# Mutating a nanobody against a Flavobacterium receiver domain protein

The target is a response regulator receiver domain-containing protein from Flavobacterium.

Target sequence: MQTNASILLIEDNLIDQLITTKLLKKTFENFHYHVVNDGKEGMDWLNAINYNSIEHLIILLDIKMPGMDGFEFLNNYDALSEELKNKTEIYMLSSTLDPNDLKKANENTYVKKLFNKPLSVDQFVEIIMH

Starting nanobody, numbered sequentially along the chain: QVQLVESGGGLVQAGGSLRLSCAASRRTSSIYAMAWFRQAPGKEREFVAKIRLLFGPTTYGDSVKGRFTISRDKGKNTVYLQMDSLKPEDTAVYYCAAAQHAYRTNSPELYRYWGQGTQVTVSS

This is the structural model for those sequences.
């Protein structure tokens, strides 16, 4: 696997932020981690980065957040450059596997999979590495 | 919508080599993986090879391991299948396919986008 990968976690719950990052850092200690509190901060981060400094970006996107939620984030993400999008995979996170959220995630062209929280690192490794 | 166009098929003698190409009409942002399948007359479609676009892991069907290599052109939305040591039983229509969602299995029904296919014929 190429080693210059970054994870952007877009998550409003501080406990979920800590759990998710701790679990992932234990397995992917060489990745670069950035955590933001809502969809707006996620968009600000994406608009501010230098696309050429990133080989691979993984976005972990919570569905339910105050302000700009996960699906609103995806609508805004659609307008970003193709260069960024071609380096990026998006996975959504949910506290429940609501059938409506599953349907909306499956219909979105950018979402690769929806995971239940807390994130199963084994499932995530299987999807990312294999 | 993603359109896939295969090229590079043809007639080759046993023991020979052939390189297939698959060009995607759109950027890879909507694609999780690209794959090659093949179908000989009277048989079901058979998985040949898969490449994950973001990180690049590859997977091969048992019948082609060690002889076929799937690869990707980093500057283009193009995937290649290098086929070496070809046998008459490799004769088939080869299809390029792309999956939008993350699945581990190699079942054809999980691939949303398909090319029209390119004929590969290996003569004895």
């Amino acid at each position: 696997m190429q080693t210059n990968a970054s994870i952007l976690l877009i998550e409003d719950n501080l406990i979920d932020q800590l759990i998710t990052t701790k679990l992932l850092k234990k397995t992917f200690e060489n990745f670069h981690y950035h955590v933001v509190n809502d969809g707006k901060e996620g968009m600000d981060w994406l608009n501010a980065i230098n696309y050429n400094s990133i080989e691979h970006l993984i976005i972990l996107l919570d569905i339910k957040m105050p302000g700009m939620d996960g699906f609103e984030f995806l609508n805004n993400y659609d307008a970003l450059s193709e260069e960024l999008k071609n380096k990026t995979e998006i996975y959504m996170l949910s506290s429940t596997l609501d059938p409506n959220d599953l349907k909306k995630a499956n219909e979105n062209t950018y979402v690769k999979k929806l995971f239940n929280k807390p994130l199963s690192v084994d499932q995530f490794v299987e999807i990312i590495m294999h | 919508q993603v359109q896939l166009v295969e090229s590079g098929g043809g007639l080759v003698q046993a023991g020979g080599s052939l390189r297939l190409s698959c060009a995607a009409s759109r950027r890879t942002s909507s694609i999780y993986a690209m794959a090659w399948f093949r179908q000989a007359p009277g048989k079901e479609r058979e998985f040949v090879a898969k490449i994950r676009l973001l990180f690049g892991p590859t997977t091969y069907g048992d019948s082609v391991k060690g002889r076929f290599t799937i690869s990707r052109d980093k500057g283009k939305n193009t995937v290649y299948l290098q086929m070496d040591s070809l046998k008459p039983e490799d004769t088939a229509v080869y299809y390029c396919a792309a999956a939008q969602h993350a699945y581990r299995t190699n079942s054809p029904e999980l691939y949303r986008y398909w090319g029209q296919g390119t004929q590969v014929t290996v003569s004895s």

All structures and effects described here come from a prediction model, and real binding may differ.

## CDR2 and its neighbours

Does binding survive the nanobody mutations K50->L + L54->S + F55->K + R104->N intact?

No, it is predicted to weaken greatly. In the starting design, our first baseline, CDR2's L54 rests against target H56, K87 and E89, while F55 lies on target M1, H56, I58 and I128. CDR3's R104 forms a salt bridge with target E126, and binder K50 only grazes the target. The variant cannot be placed reliably. Putting serine and lysine against a partly hydrophobic surface is a plausible cause, but the four mutations cannot be separated.

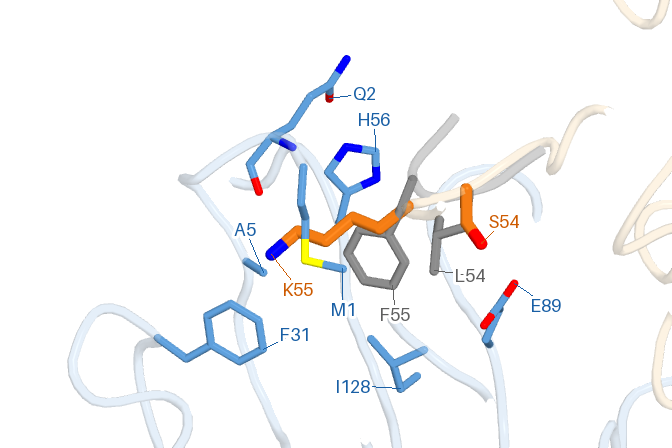
F55->K and L54->S are overlaid on the baseline pose near target H56, E89 and I128, with old side chains gray, new ones orange and target residues blue. Only one of the repeated predictions is pictured each time, with dashes for its possible hydrogen bonds; the text counts only contacts that most of the models share.

What's the likely effect of R52->Y?

Likely a large loss in binding. In CDR2, R52 forms a salt bridge with target E89, hydrogen-bonds to the backbone of target I127 and I128, and leans on target H130. With tyrosine, the model finds no convincing complex. A neutral ring probably cannot replace a group that supplies both a positive charge and several hydrogen-bond donors.

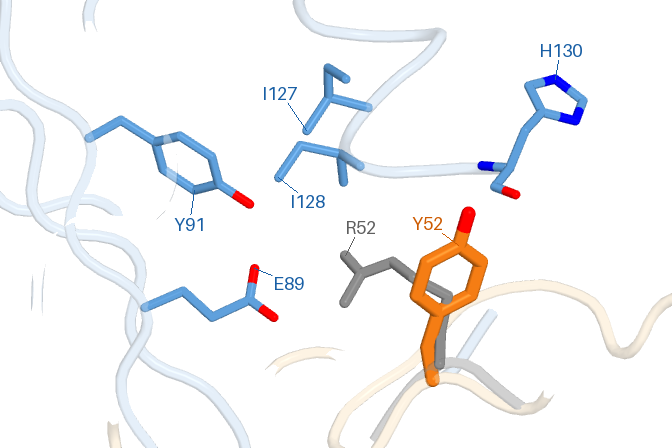
R52->Y is overlaid on the baseline pose near target E89, I127 and I128.

Is R52->N + H101->L a gain or a loss for binding?

A large loss, the prediction suggests, with no dependable pose. Asparagine is polar but uncharged, and probably too short to span arginine's partners. In CDR3, leucine cannot reproduce the hydrogen bond from H101's side chain to the backbone of target N106. The result fits a need for R52, although either mutation could contribute.

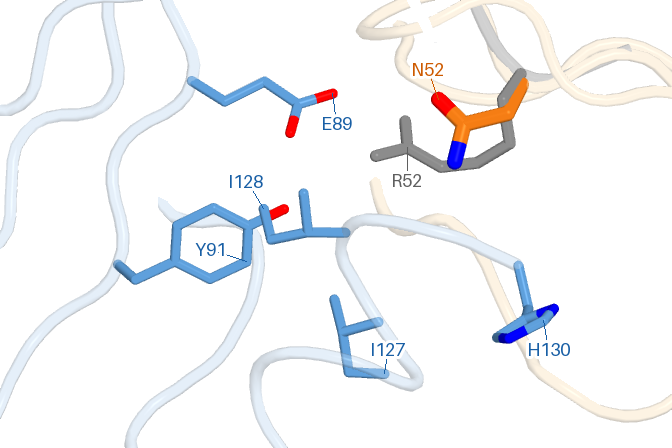
R52->N is overlaid on the baseline pose near target E89, Y91 and H130.

Would you estimate that G56->D improves, impairs or maintains binding?

It likely improves binding, and the variant becomes the baseline. This CDR2 glycine has no stable partner, and aspartate only brushes target M1. Nearby, binder L54 gains packing against target I58 and binder F55 against target F31, while some contacts of binder R52 and L54 disappear. Replacing a flexible glycine may steady the loop, but the direct contacts do not explain the gain.

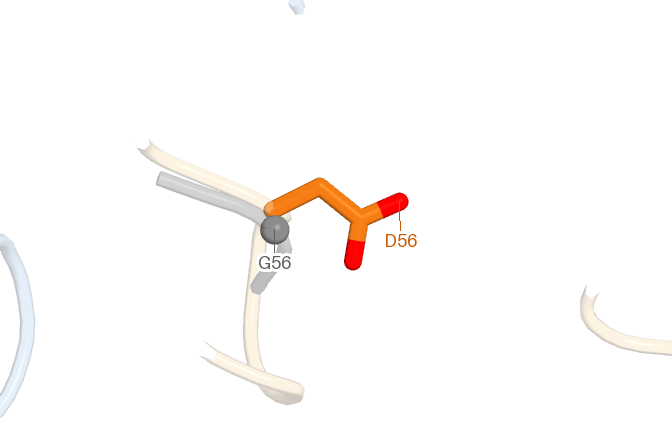
G56->D is shown with no target residue close enough to draw.

## Around target K112 and I127

Would Y32->R + A102->R help or hurt the interaction with the target?

It is predicted to hurt badly. CDR1's Y32 sits against target K112 and I127 and hydrogen-bonds to the latter's backbone. CDR3's A102 pairs its backbone with that of target K112 and touches target K113 and I127. No trustworthy pose emerges for the variant. Two arginines near these lysines may bring both crowding and charge repulsion.

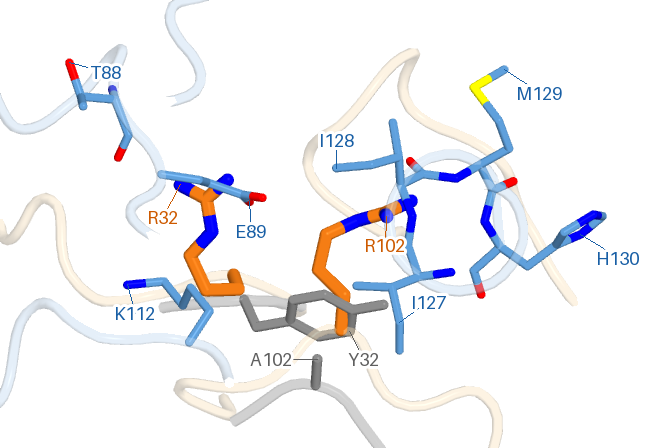
Y32->R and A102->R are overlaid on the baseline pose near target E89, K112 and I127.

Would Y32->R alone strengthen the nanobody's grip?

No, the modelled grip weakens sharply, again without a reliable pose. The mutation is therefore damaging even with binder A102 intact. Tyrosine's flat ring can rest against the hydrocarbon parts of target K112 and I127, which a flexible, charged arginine may do poorly.

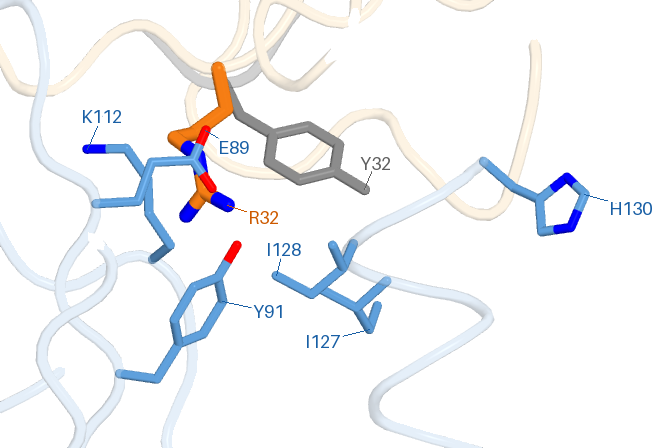
Y32->R is overlaid on the baseline pose near target E89, K112 and I127.

Does binding survive Y32->E + R52->Y intact?

No, it is expected to fall steeply, and the model cannot settle on a complex. Glutamate might seem a good partner for target K112, but the variant gives up both the ring at binder position 32 and the salt bridge to target E89. Since R52->Y is already very harmful alone, this says little about glutamate itself.

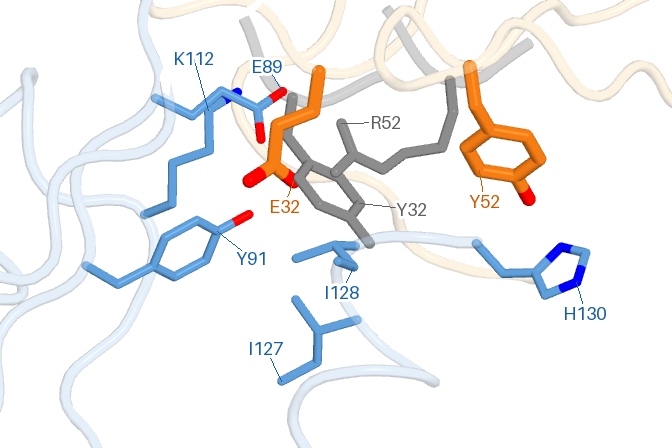
Y32->E and R52->Y are shown with target E89, K112, I127 and I128.

## Target backbone near N86 and N106

What's the likely effect of L53->R + H101->K?

Likely a gain in binding, and both mutations enter the baseline. In CDR2, L53 hardly reaches target H56, whereas arginine hydrogen-bonds to the backbone of target N86 and T88, despite lying near the like charge of target K112. In CDR3, H101 by now only rests on target N106, whereas lysine bonds to the backbone of target A105, N106, N108 and V111.

Long side chains tipped with hydrogen-bond donors suit exposed carbonyl oxygens, which may explain the gain, though neither mutation is tested alone. Binder Y32 loses its bond to target I127, so that bond appears dispensable.

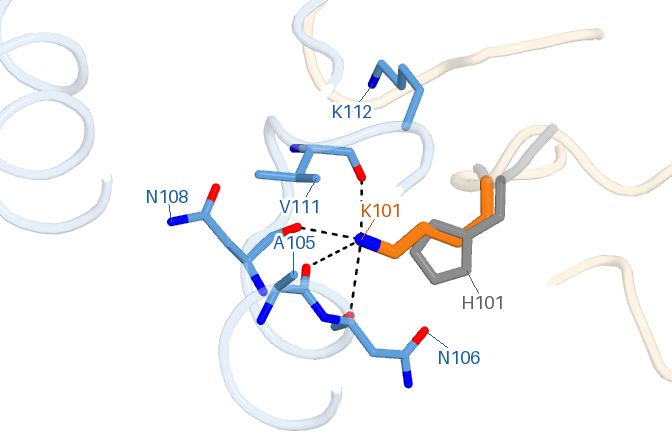
H101->K is shown with target A105, N106, N108, V111 and K112.

## The patch around target I58 and I128

Is Y32->T + F55->I a gain or a loss for binding?

The computed result is a large loss. Binder Y32 lies against target E89 and K112, which threonine scarcely reaches. Binder F55 covers target Q2, A5, H56, I58 and I128, while isoleucine meets only target I128 and M129. Added contacts from binder K50 and R52 do not compensate. Ring size and shape may matter beyond simple hydrophobicity, but the loss cannot be assigned to one position.

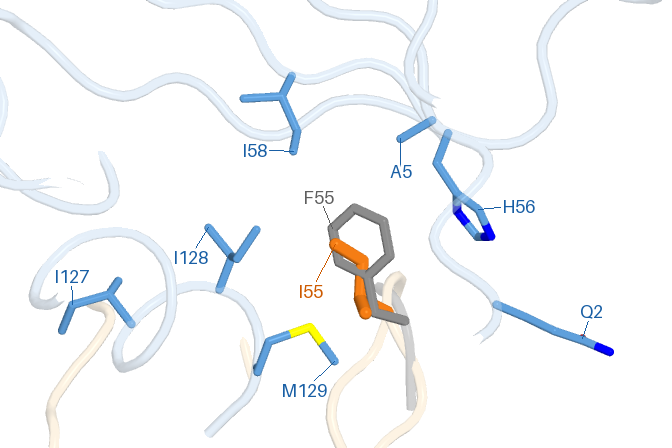
F55->I is shown with target A5, H56, I58, I128 and M129.

## CDR3 and the target's C-terminal helix

Would you expect R104->E to improve, impair or maintain binding?

It likely maintains binding, and the baseline keeps R104. The starting salt bridge to target E126 is already gone, leaving arginine only skimming target K113 and E126. Glutamate is similarly loose beside target Q123, E126 and I127. Tolerance of a charge reversal suggests that this side chain contributes little in this baseline.

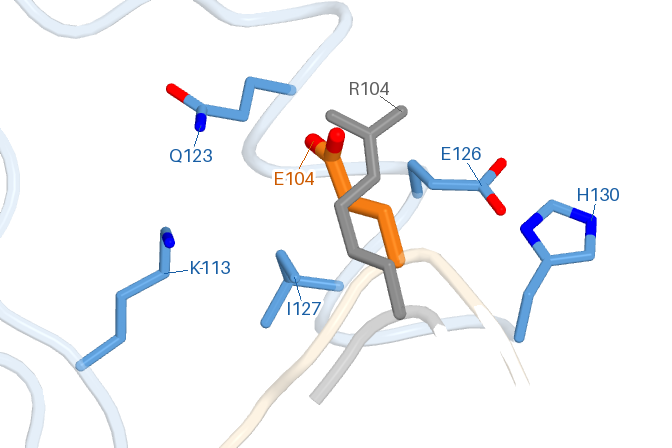
R104->E is shown with target K113, Q123, E126 and I127.

Would A102->Y help or hurt the interaction?

It is predicted to hurt. The backbone hydrogen bond to target K112 survives, but alanine's packing on that residue gives way to tyrosine's contacts with target K113 and E126, including a hydrogen bond to the glutamate. These contacts do not explain the loss. A small side chain may simply fit better where the two backbones meet.

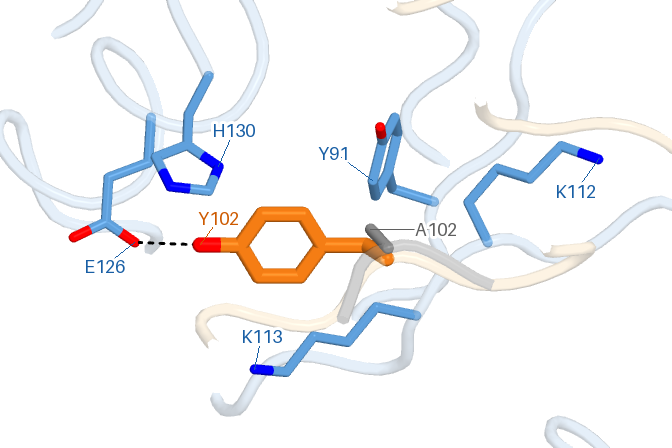
A102->Y is shown with target K112, K113 and E126.

Would T105->D + S107->G + Y111->F + R112->D strengthen the nanobody's grip?

Yes, predicted binding strengthens, and all four mutations are carried forward. None of these CDR3 positions holds a steady target contact before or after. Elsewhere, binder L54 regains a backbone hydrogen bond with target H56, and binder F55 meets target E89. Binder R53 no longer sits near the charge of target K112, though it and binder Y32 each give up a hydrogen bond. The benefit is presumably indirect, perhaps through loop shape or reduced positive charge.

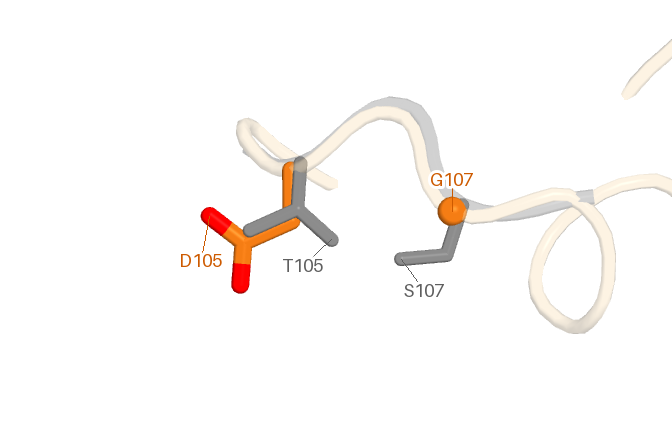
T105->D and S107->G are shown with no target residue close enough to draw.

## Contacts across the three loops

Does binding survive S29->A + L54->M + F55->N + Q100->R intact?

No, it is predicted to weaken severely, leaving no credible pose. CDR1's S29 hydrogen-bonds to target E82 through a hydroxyl that alanine lacks. Binder L54 lies along target K87, T88 and E89, binder F55 covers the patch around target I58 and I128, and CDR3's Q100 touches target T109. Losing the phenylalanine fits the earlier setbacks, but all three loops change at once.

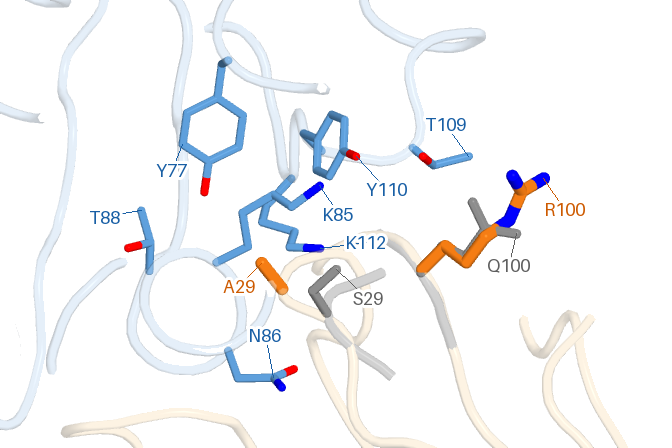
S29->A and Q100->R are overlaid on the baseline pose near target K85, N86, T109 and K112.

## The target's C-terminus and adjoining surface

What's the likely effect of R104->E + N106->D?

Likely a loss in binding. In this baseline, binder R104 rests on target H130 and hydrogen-bonds to it. Glutamate makes only glancing contacts, while the new binder D106 takes up a bond to that histidine and binder P57 loses its packing there. It is tempting to blame N106->D because R104->E is neutral in the earlier variant, but arginine's contacts have since changed, so either could be responsible.

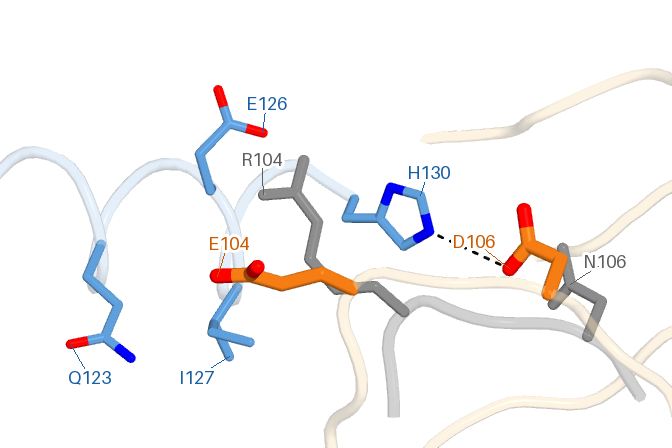
R104->E and N106->D are shown with target Q123, E126, I127 and H130.

Is P57->R a gain or a loss for binding?

A predicted gain, which makes it the new baseline. This CDR2 proline rests against target M129 and H130. Arginine keeps the methionine contact and adds hydrogen bonds to the backbone of target I128 and M129. Carbonyls at a helix's C-terminal end often lack partners, so a positively charged donor plausibly helps by capping them.

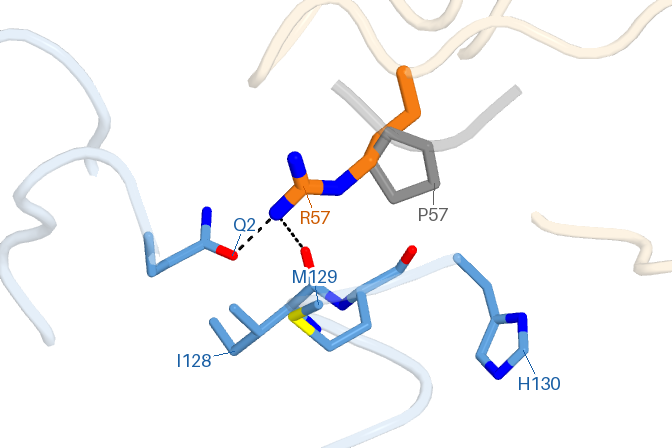
P57->R is shown with target Q2, I128, M129 and H130.

Would you estimate that I31->Y + R53->T + F55->N + Q100->L improves, impairs or maintains binding?

It likely impairs binding greatly. Threonine loses binder R53's bonds to the backbone of target K85, N86 and T88. Asparagine trades binder F55's broad packing for a bond to the backbone of target I128. Leucine only grazes target T109 and K112, both engaged by binder Q100, while binder position 31 makes little contact either way. Several losses probably add together.

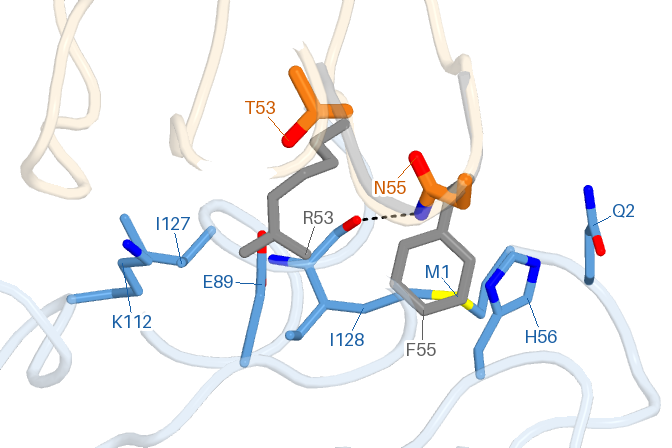
F55->N and R53->T are shown with target H56, E89, K112 and I128.

Would R57->G help or hurt the interaction?

The model expects it to hurt, so binder R57 stays. Glycine loses the bonds to the backbone of target I128 and M129 and keeps only faint contact with the methionine. Binder R53 and Q100 also lose hydrogen bonds. This supports the helix-capping explanation, although added loop flexibility may contribute.

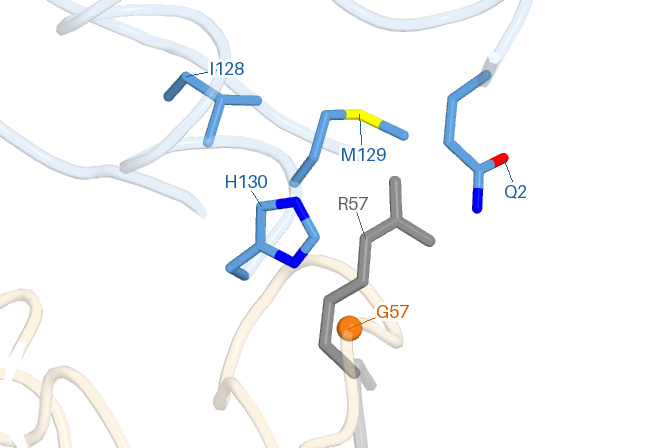
R57->G is shown with target Q2, I128, M129 and H130.

## The whole interface

The best design carries L53->R + G56->D + P57->R + H101->K + T105->D + S107->G + Y111->F + R112->D. It is predicted to bind far better than the start, and its interface is modelled with confidence.

Final sequence: QVQLVESGGGLVQAGGSLRLSCAASRRTSSIYAMAWFRQAPGKEREFVAKIRRLFDRTTYGDSVKGRFTISRDKGKNTVYLQMDSLKPEDTAVYYCAAAQKAYRDNGPELFDYWGQGTQVTVSS

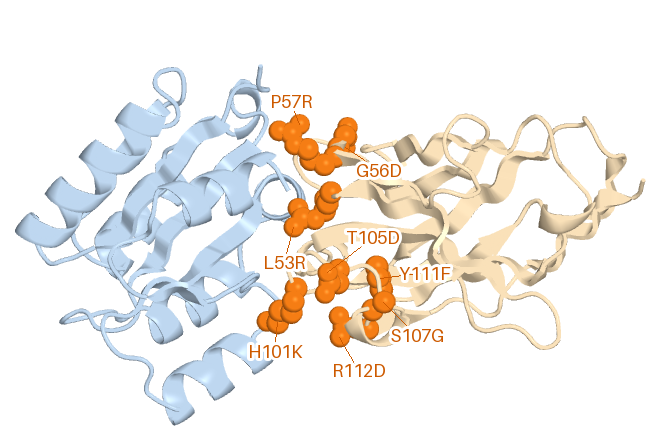
The final complex shows the target in pale blue, the binder in pale orange and the side chains that differ from the start as orange spheres.

The predictions favor long, positively charged hydrogen-bond donors aimed at the target's backbone. Binder R52 reaches target I127 and I128 while pairing with target E89, and binder R57 meets the same helix end. Binder R53 and K101, beneficial as a pair, engage the backbone around target N86 and N106 respectively.

They also favor two aromatic rings: binder Y32 against target K112, and binder F55 on the patch formed by target A5, H56, I58 and I128. The case for F55 is less direct, since it changes only alongside other residues. A small alanine suits binder position 102, and the best design retains S29's hydroxyl and L54's hydrophobic packing. Positions with little direct contact matter too, as binder D56 and the grouped CDR3 mutations show.

The predictions argue against replacing binder R52, removing either ring, stripping the side chain from position 57 or putting a bulky residue at 102. Positive charge is no general remedy, as Y32->R shows: it appears useful where a side chain can reach an acceptor without sacrificing important packing.